# An antibody Fv at the surface of DsrE

The starting design was an antibody Fv set against the sulfur reduction protein DsrE from Pseudomonadota.

Target sequence: MILFILNNQPYDGSDKTYNALRLIKNVHQKGEEVNVFLMSDAVDLAREATQKPDFYDYDLVAMLKALYDDGADLKVCGTCMARCGINKNQPYFSDDVKGTMDILGDWTIAATKVVTF

Starting design: VH: EVKLVESGPELKKPGETVKISCKASGFTFTRSASNWVKQAPGKGLKWMGWIDIGTGKPTYADDFKGRFAFSLETSASTAYLQINNLKNEDTATYFCARGKGRYSPLSYWGQGTTLTVSS VL: DIVMTQAPATLSVTPGDRVSLSCRASQSIDNYLYWYQQKSHESPRLLLKYIFLRASGIPSRFSGSGSGSDFTLTINSVEPEDVGMYYCQNYKNGRLTFGGGTKLEIK

This is the structural model for those sequences.
């Protein structure tokens, strides 16, 4: 299993989140199990309220959801859910994405590689 | 809901051919592999190999090179195990099994197909 | 090829016992070590993945440990429903290998 930890706000004027999702998709397509943990302002990537801005070519929320629906494990930092992101206090696209530091710790220990963005 | 449903029990004679099917439903996983696992009566699980869902490329365990063939009908979401020139030692339950990806643990199992080969 | 050796072959226990099932690989296998339960006349069920991570719906009484070539499945307090076969399985170099299994039964 390969663990991806995302920290950056989606649509922050950079391609960091897009490149993370491209790598996650590529690794998943090579047959490896992928686990994605969203921390800090990256929690917005899994919120219903997060919309693709007109200036951007890619729907990053849709890209994450496609990976989640295709079997990627997704967790969102529980302490960040109410406090982080520009869409704080808005609902997530699934009720089962709530993650804990204990889950992140277990995933970090179990992973063969950990990649952060 | 992800589900694997195998074809019904088979009764065969030595030298005959059998083709076991495994129909997948609810699978959205694009890079999974359909694994085949043999369990002889009273024995343990033995991995026979897999077929890659995306490429259709089979991989066989060493003991299953020869009389065994994996195939895939993607339009029907169905994987097949064919056993040619059946022998008495082919008497077993055959499971299909899949994970979320090719190298993932086997989270999904068919109900098993019982094959009896007797003269 | 990797050989997976499980011990004991059969384990007879009383409900409530803490039990440990051994799995040894013939060489180091990283974190690709999984555990399956098979009850009589049923398909195998995934219990643990990556040595210690419980699969969805698996009770907390099941735990895993080990590293390298030596791995253990522990059941903290055996329940009557835990009767069955337990298999370890590794993935390495494009190949899956099952251990011979441990039969868990109630006295």
């Amino acid at each position: 299993m390969i663990l991806f930890i995302l920290n950056n706000q989606p649509y922050d004027g950079s391609d960091k989140t897009y490149n993370a999702l491209r790598l996650i998709k590529n690794v998943h397509q090579k047959g490896e199990e992928v686990n994605v943990f969203l921390m800090s302002d990256a929690v917005d990537l899994a919120r219903e309220a997060t919309q693709k801005p007109d200036f951007y070519d890619y729907d990053l929320v849709a890209m994450l959801k496609a990976l989640y629906d295709d079997g990627a494990d997704l967790k969102v930092c529980g302490t960040c859910m109410a406090r982080c992101g520009i869409n704080k206090n808005q609902p997530y696209f699934s009720d089962d994405v709530k993650g804990t530091m204990d889950i992140l710790g277990d995933w970090t220990i179990a992973a063969t590689k950990v990649v952060t963005f | 809901e992800v589900k694997l449903v195998e074809s019904g029990p088979e009764l065969k004679k030595p030298g005959e051919t059998v083709k076991i099917s495994c129909k997948a439903s609810g699978f959205t996983f694009t890079r999974s592999a359909s694994n085949w696992v043999k369990q002889a009566p009273g024995k343990g699980l033995k991995w026979m190999g897999w077929i890659d869902i995306g490429t259709g490329k089979p991989t066989y365990a060493d003991d299953f090179k020869g009389r065994f063939a994996f195939s895939l009908e993607t339009s029907a979401s169905t994987a097949y195990l064919q056993i040619n020139n059946l022998k008495n030692e082919d008497t077993a339950t055959y499971f299909c099994a899949r994970g979320k990806g090719r190298y993932s643990p086997l989270s999904y199992w068919g109900q098993g197909t019982t094959l009896t080969v007797s003269s | 090829d990797i050989v997976m050796t499980q011990a004991p072959a059969t384990l007879s226990v009383t409900p409530g016992d803490r039990v440990s099932l051994s799995c040894r690989a013939s060489q180091s296998i990283d974190n690709y070590l999984y555990w399956y339960q098979q009850k009589s006349h049923e398909s195998p069920r995934l219990l643990l993945k990556y040595i210690f991570l419980r699969a969805s719906g698996i009770p907390s009484r099941f735990s895993g440990s080990g590293s390298g070539s030596d791995f253990t499945l522990t059941i903290n307090s055996v329940e009557p429903e835990d009767v069955g076969m337990y298999y370890c399985q590794n993935y390495k170099n494009g190949r899956l290998t099952f251990g011979g299994g441990t039969k868990l039964e109630i006295k």

All structures and effects here were computed rather than measured, with each effect resting on a score for the predicted interface. Binder residues are marked HC (heavy chain) or LC (light chain), and unmarked residues belong to the target. Numbering is sequential along each chain.

CDR-H1 lay against target Q29 and D69 to G71, while CDR-H3 formed backbone hydrogen bonds with G31. LC Y32, LC K49 and LC Y50 met the acidic pair E32 and E33. LC F52 and LC L53 rested on the helix carrying D106, I109 and A110.

## CDR-L2 and the target helix

The first variant combined LC Y50→H with LC L53→V, and its predicted effect was strongly negative. The tyrosine had lain against M1 and hydrogen-bonded to E33, while the leucine had covered D106 and A110. The variant could not be placed reliably. Both shorter side chains may have fallen short of their partners, but their effects could not be separated.

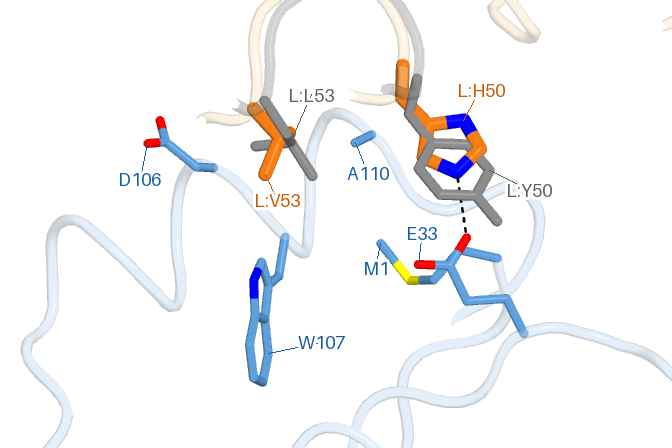
LC Y50→H and LC L53→V near M1, E33, D106 and A110, with old side chains gray, new ones orange and target residues blue. Throughout, dashed lines are the polar contacts of just the one model drawn; the discussion ignores those that don't recur across predictions.

LC L53→D alone was far inferior by the score, and no dependable pose emerged. Aspartate would put a negative charge beside D106 and remove the nonpolar cover from A110, a plausible double cost.

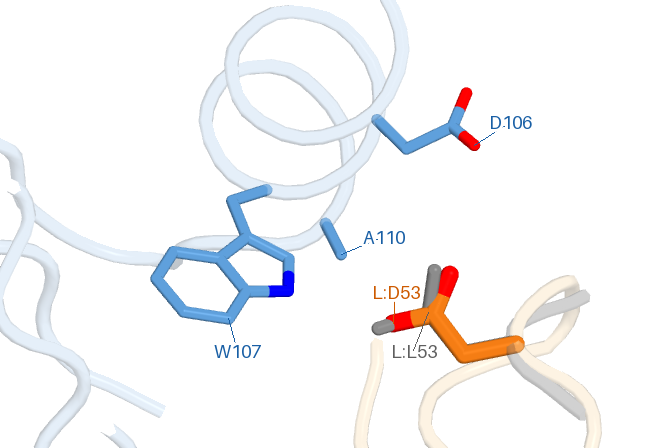
LC L53→D laid onto the earlier pose, with D106, W107 and A110.

## The heavy-chain contacts and the light-chain rim

For HC F29→P with HC S104→V, the predicted effect was negative. The phenylalanine had rested on D70 and G71, with a backbone hydrogen bond to D70, whereas the serine had only grazed G31 and E33. Proline restricts the backbone and may have distorted CDR-H1, although the new pose was too uncertain to tell.

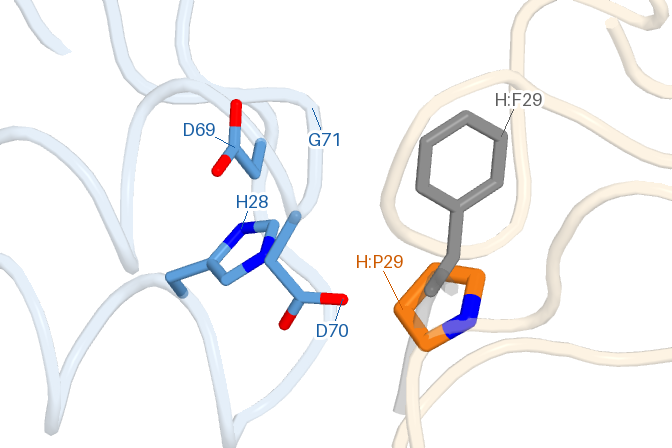
HC F29→P laid onto the earlier pose, with H28, D69, D70 and G71.

Pairing HC F29→S with LC F52→Y had a large negative predicted effect. Serine removed the ring that had covered D70 and G71, while tyrosine added a hydroxyl to the ring lying on D106, I109 and A110. Either could have disturbed packing, but there was no trustworthy complex to inspect.

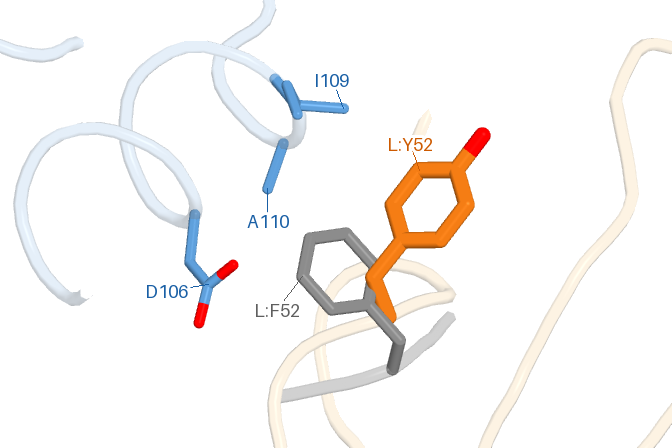
LC F52→Y beside D106, I109 and A110.

HC R31→Y was superior by the score, and this variant replaced the start as the working design. Arginine had contacted only Q29, bonding to its backbone. Tyrosine also hydrogen-bonded to Q29 but spread across H28, Q29 and D70, and HC R102 gained a bond to the Q29 backbone. A broad ring seemed to suit this patch by bridging the helix and the neighboring D70.

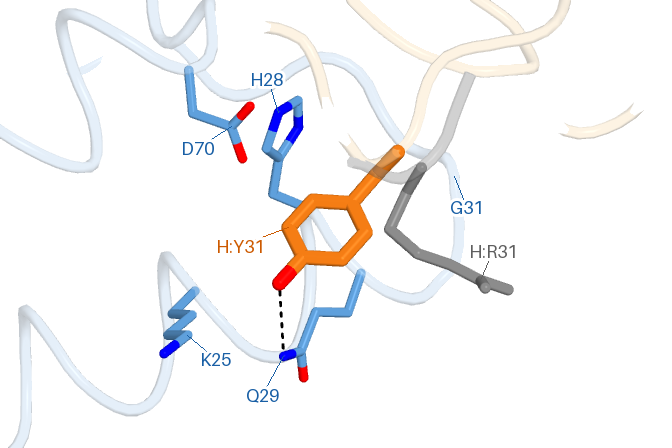
HC R31→Y among K25, H28, Q29 and D70.

LC N93→D left the score essentially unchanged and was not kept. Neither side chain made lasting contact from this CDR-L3 position, so the added charge probably had little to act on.

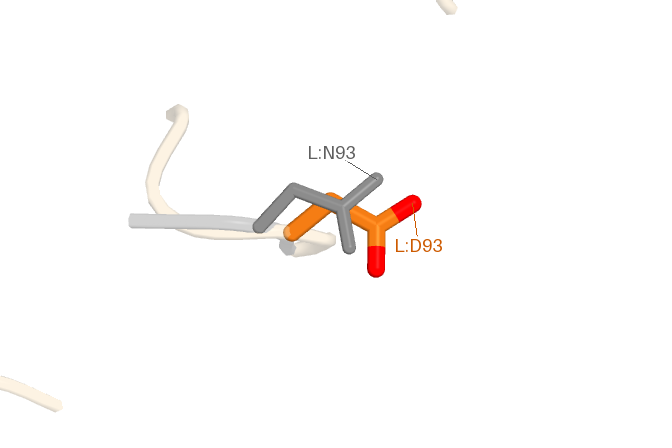
LC N93→D, with no target residue close enough to draw.

Tested by itself, HC F29→P had a negative predicted effect. Proline still touched D70 but lost G71, and the adjacent HC T30 lost both hydrogen bonds to D70. A substitution can thus cost a neighbor its contacts, here probably by changing the shape of the loop.

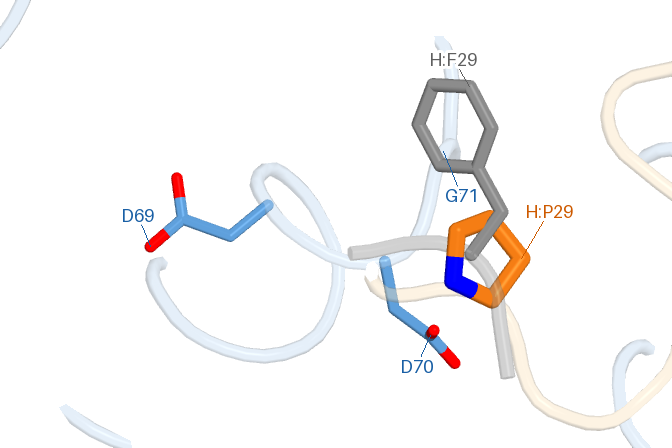
HC F29→P beside D69, D70 and G71.

## CDR-H3 and CDR-L2 around the acidic patch

The predicted effect of HC Y103→K with HC S104→A was positive, and both entered the working design. Lysine kept the tyrosine's backbone bond and packing with G31 and added a salt bridge to E32. Alanine settled against E33, which serine had merely brushed. HC K100 also gained a backbone bond to H28, although LC Y32 lost contact with T112 and LC K49 lost its salt bridge to D73. Charge pairing and closer packing may both have helped, and neither was tested alone.

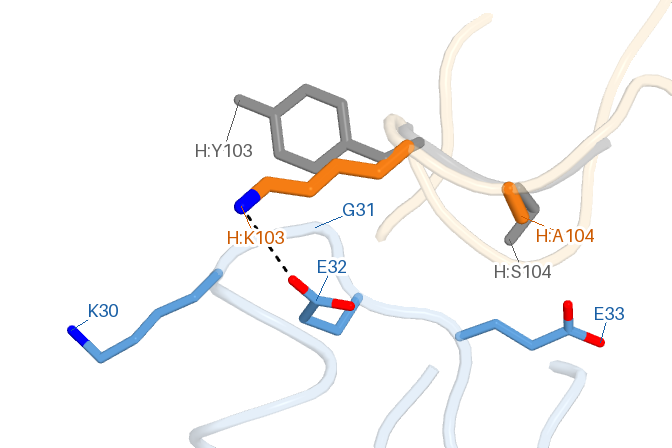
HC Y103→K and HC S104→A along K30, G31, E32 and E33.

LC L53→Y proved far inferior by the score. Unlike leucine, tyrosine missed D106, lying on I109 and A110 and bonding to the I109 backbone. Elsewhere, HC K100 traded G71 for a salt bridge to D73 and LC Y32 gained packing on E32, but HC A104 lost E33 and LC N31 lost its bond to A110. The larger ring apparently shifted the binder at a cost that the new contacts did not repay.

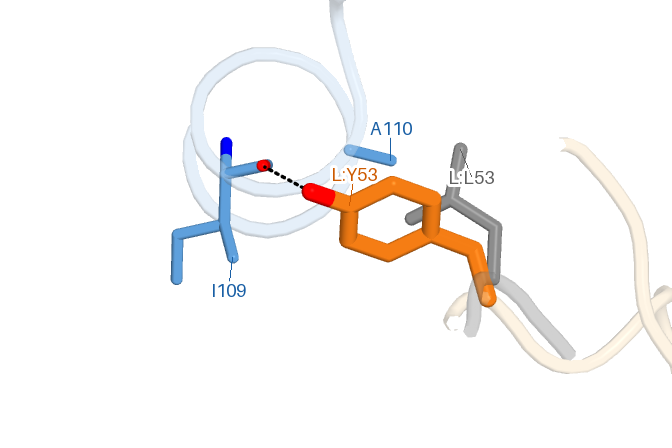
LC L53→Y near I109 and A110, with the old binder laid onto the new pose.

Together, HC K100→S and LC K49→Y gave a strongly negative predicted effect. The HC lysine had contacted H28 and G71, and the LC lysine, a framework residue, had formed a salt bridge with E33. No reliable placement was found. Removing two positive charges beside an acidic surface was a plausible cause.

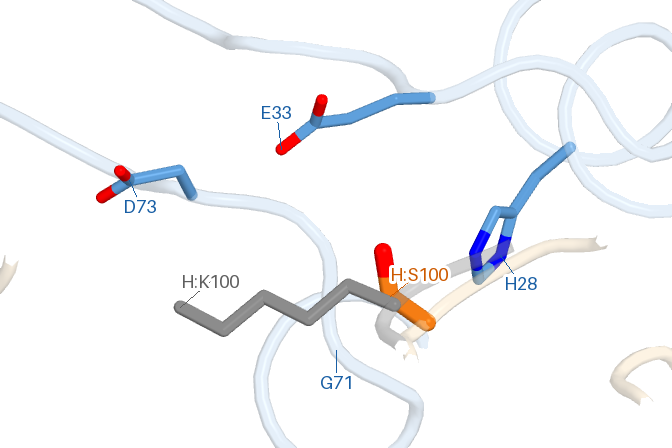
HC K100→S with H28, E33, G71 and D73.

The variant carrying HC G101→Y and LC Y50→F was also far inferior by the score. Where glycine had scarcely met the target, tyrosine pressed against H28, E32, E33 and G71 and bonded to the backbones of G71 and A72. Phenylalanine kept the packing on M1 and E33 but lacked the hydroxyl that had bonded to E33. Among other shifts, LC K49 regained D73, while HC Y31 lost D70 and HC K100 lost its bond to H28. Crowding, the missing hydroxyl or both may have outweighed the added contacts.

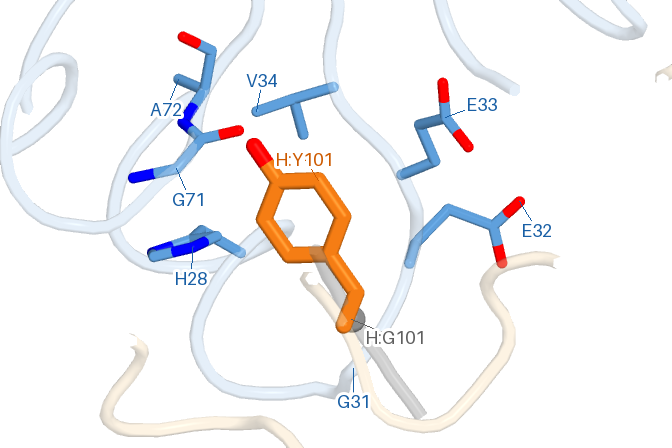
HC G101→Y among H28, E32, E33, G71 and A72.

With LC I51→V, the predicted effect was roughly neutral, and the working design stayed as it was. Although its neighbors touched the target, this position held no steady contact with either side chain.

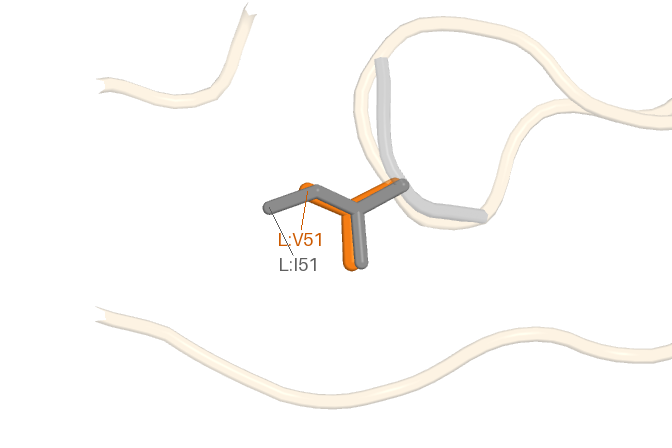
LC I51→V, with no target residue within drawing range.

## Contacts from K25 to E33 and their flanks

HC Y31→R with LC N31→S was inferior by the score. Arginine retained H28 and Q29 but gave up the tyrosine's contacts with K25 and D70 and its hydrogen bond to Q29. Serine only skimmed A110 and T112, where asparagine had bonded to the A110 backbone. The result agreed with the earlier preference for HC Y31, leaving the serine's share unknown.

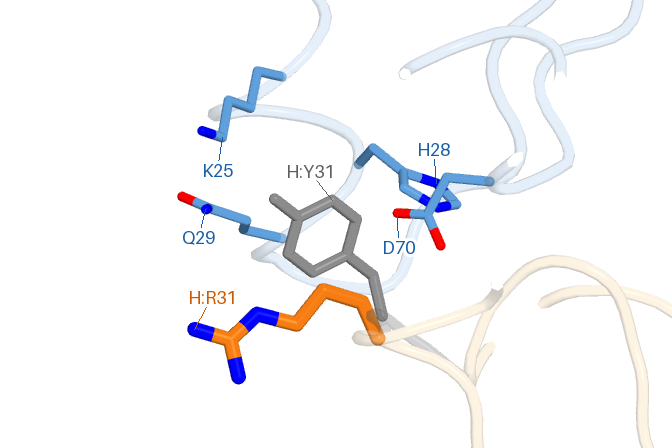
HC Y31→R near K25, H28, Q29 and D70.

Combining HC K103→E with LC K49→T had a negative predicted effect. Glutamate preserved the backbone bond to G31 but put a like charge beside E32 in place of a salt bridge. Threonine lost the bridge to E33 and found no steady partner. HC K100 gained a bridge to D73, which apparently did not offset the poorer charge match.

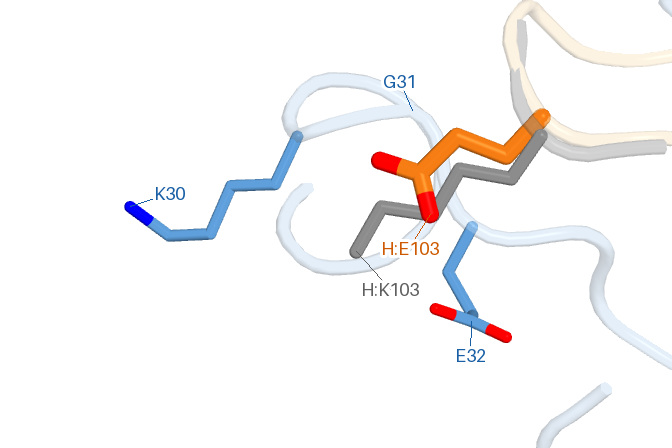
HC K103→E beside K30, G31 and E32.

HC G101→A with HC L106→F was superior by the score, and both substitutions were carried forward. Glycine had made only glancing contacts, whereas alanine rested on E33. HC R102 gained a bond to the K30 backbone, and LC Y32 gained packing on E32. A methyl group may have filled a small gap without crowding it. Neither leucine nor phenylalanine steadily touched the target, so the contacts did not explain any contribution from that substitution.

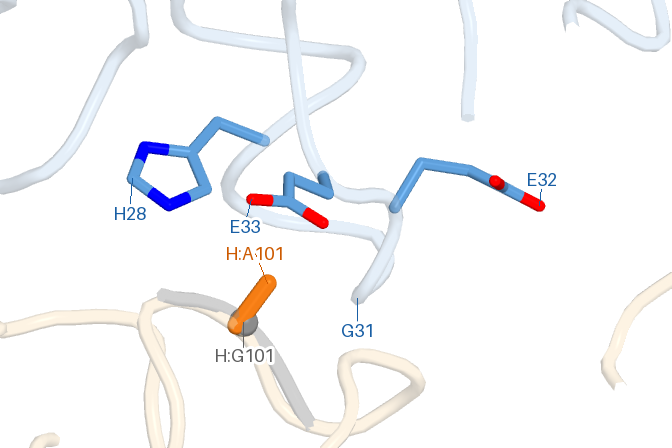
HC G101→A with H28, G31, E32 and E33.

For HC F29→I with LC L53→R, the predicted effect was strongly negative. The original residues had covered D70 and G71, and D106 and A110, respectively, and the variant had no convincing pose. Arginine might seem a natural partner for D106, but every variant replacing this leucine fared far worse, suggesting that its size and nonpolar shape mattered. The branched isoleucine may have added to the loss.

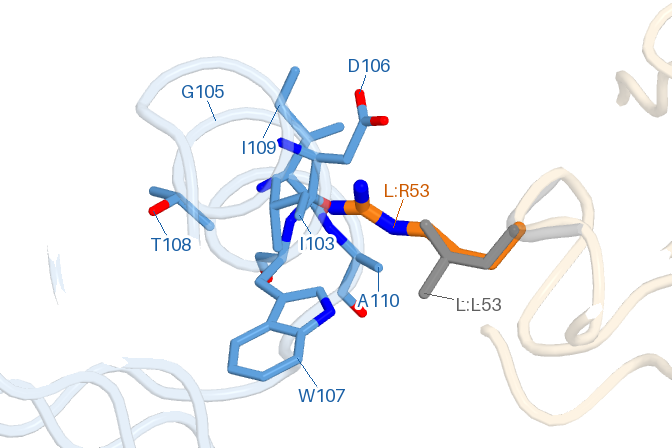
LC L53→R laid onto the earlier pose, with D106, W107, I109 and A110.

## The whole interface

The best design carried HC R31→Y, HC G101→A, HC Y103→K, HC S104→A and HC L106→F, with the light chain unchanged. It was far superior to the start by the score, and its interface was predicted with confidence.

Final design: VH: EVKLVESGPELKKPGETVKISCKASGFTFTYSASNWVKQAPGKGLKWMGWIDIGTGKPTYADDFKGRFAFSLETSASTAYLQINNLKNEDTATYFCARGKARKAPFSYWGQGTTLTVSS VL: DIVMTQAPATLSVTPGDRVSLSCRASQSIDNYLYWYQQKSHESPRLLLKYIFLRASGIPSRFSGSGSGSDFTLTINSVEPEDVGMYYCQNYKNGRLTFGGGTKLEIK

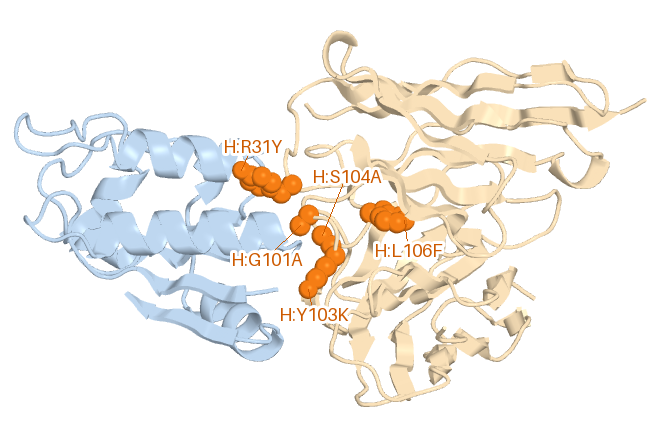
The final complex, with the target pale blue, the binder pale orange and side chains that differ from the start as orange spheres.

In CDR-H1, the predictions favored aromatic rings: HC F29 on D70 and G71, and HC Y31 across K25, H28 and Q29, with HC T30 between them bonding to D70. At the acidic center, they favored lysines at HC K103 and LC K49 and hydroxyl-bearing rings at LC Y32 and LC Y50, facing E32 and E33. Small side chains at HC A101 and HC A104 lay against E33, while HC K100 and HC R102 supplied hydrogen bonds nearby. These central preferences were inferred from paired substitutions or from contacts alone, so they were less certain individually.

On the helix from D106 to A110, the predictions favored the nonpolar LC F52 and especially LC L53, with LC N31 bonding to the backbone. They argued against proline in place of HC F29, against charged or bulkier replacements for LC L53 and, more tentatively, against crowding CDR-H3 or removing positive charge from around the acidic patch.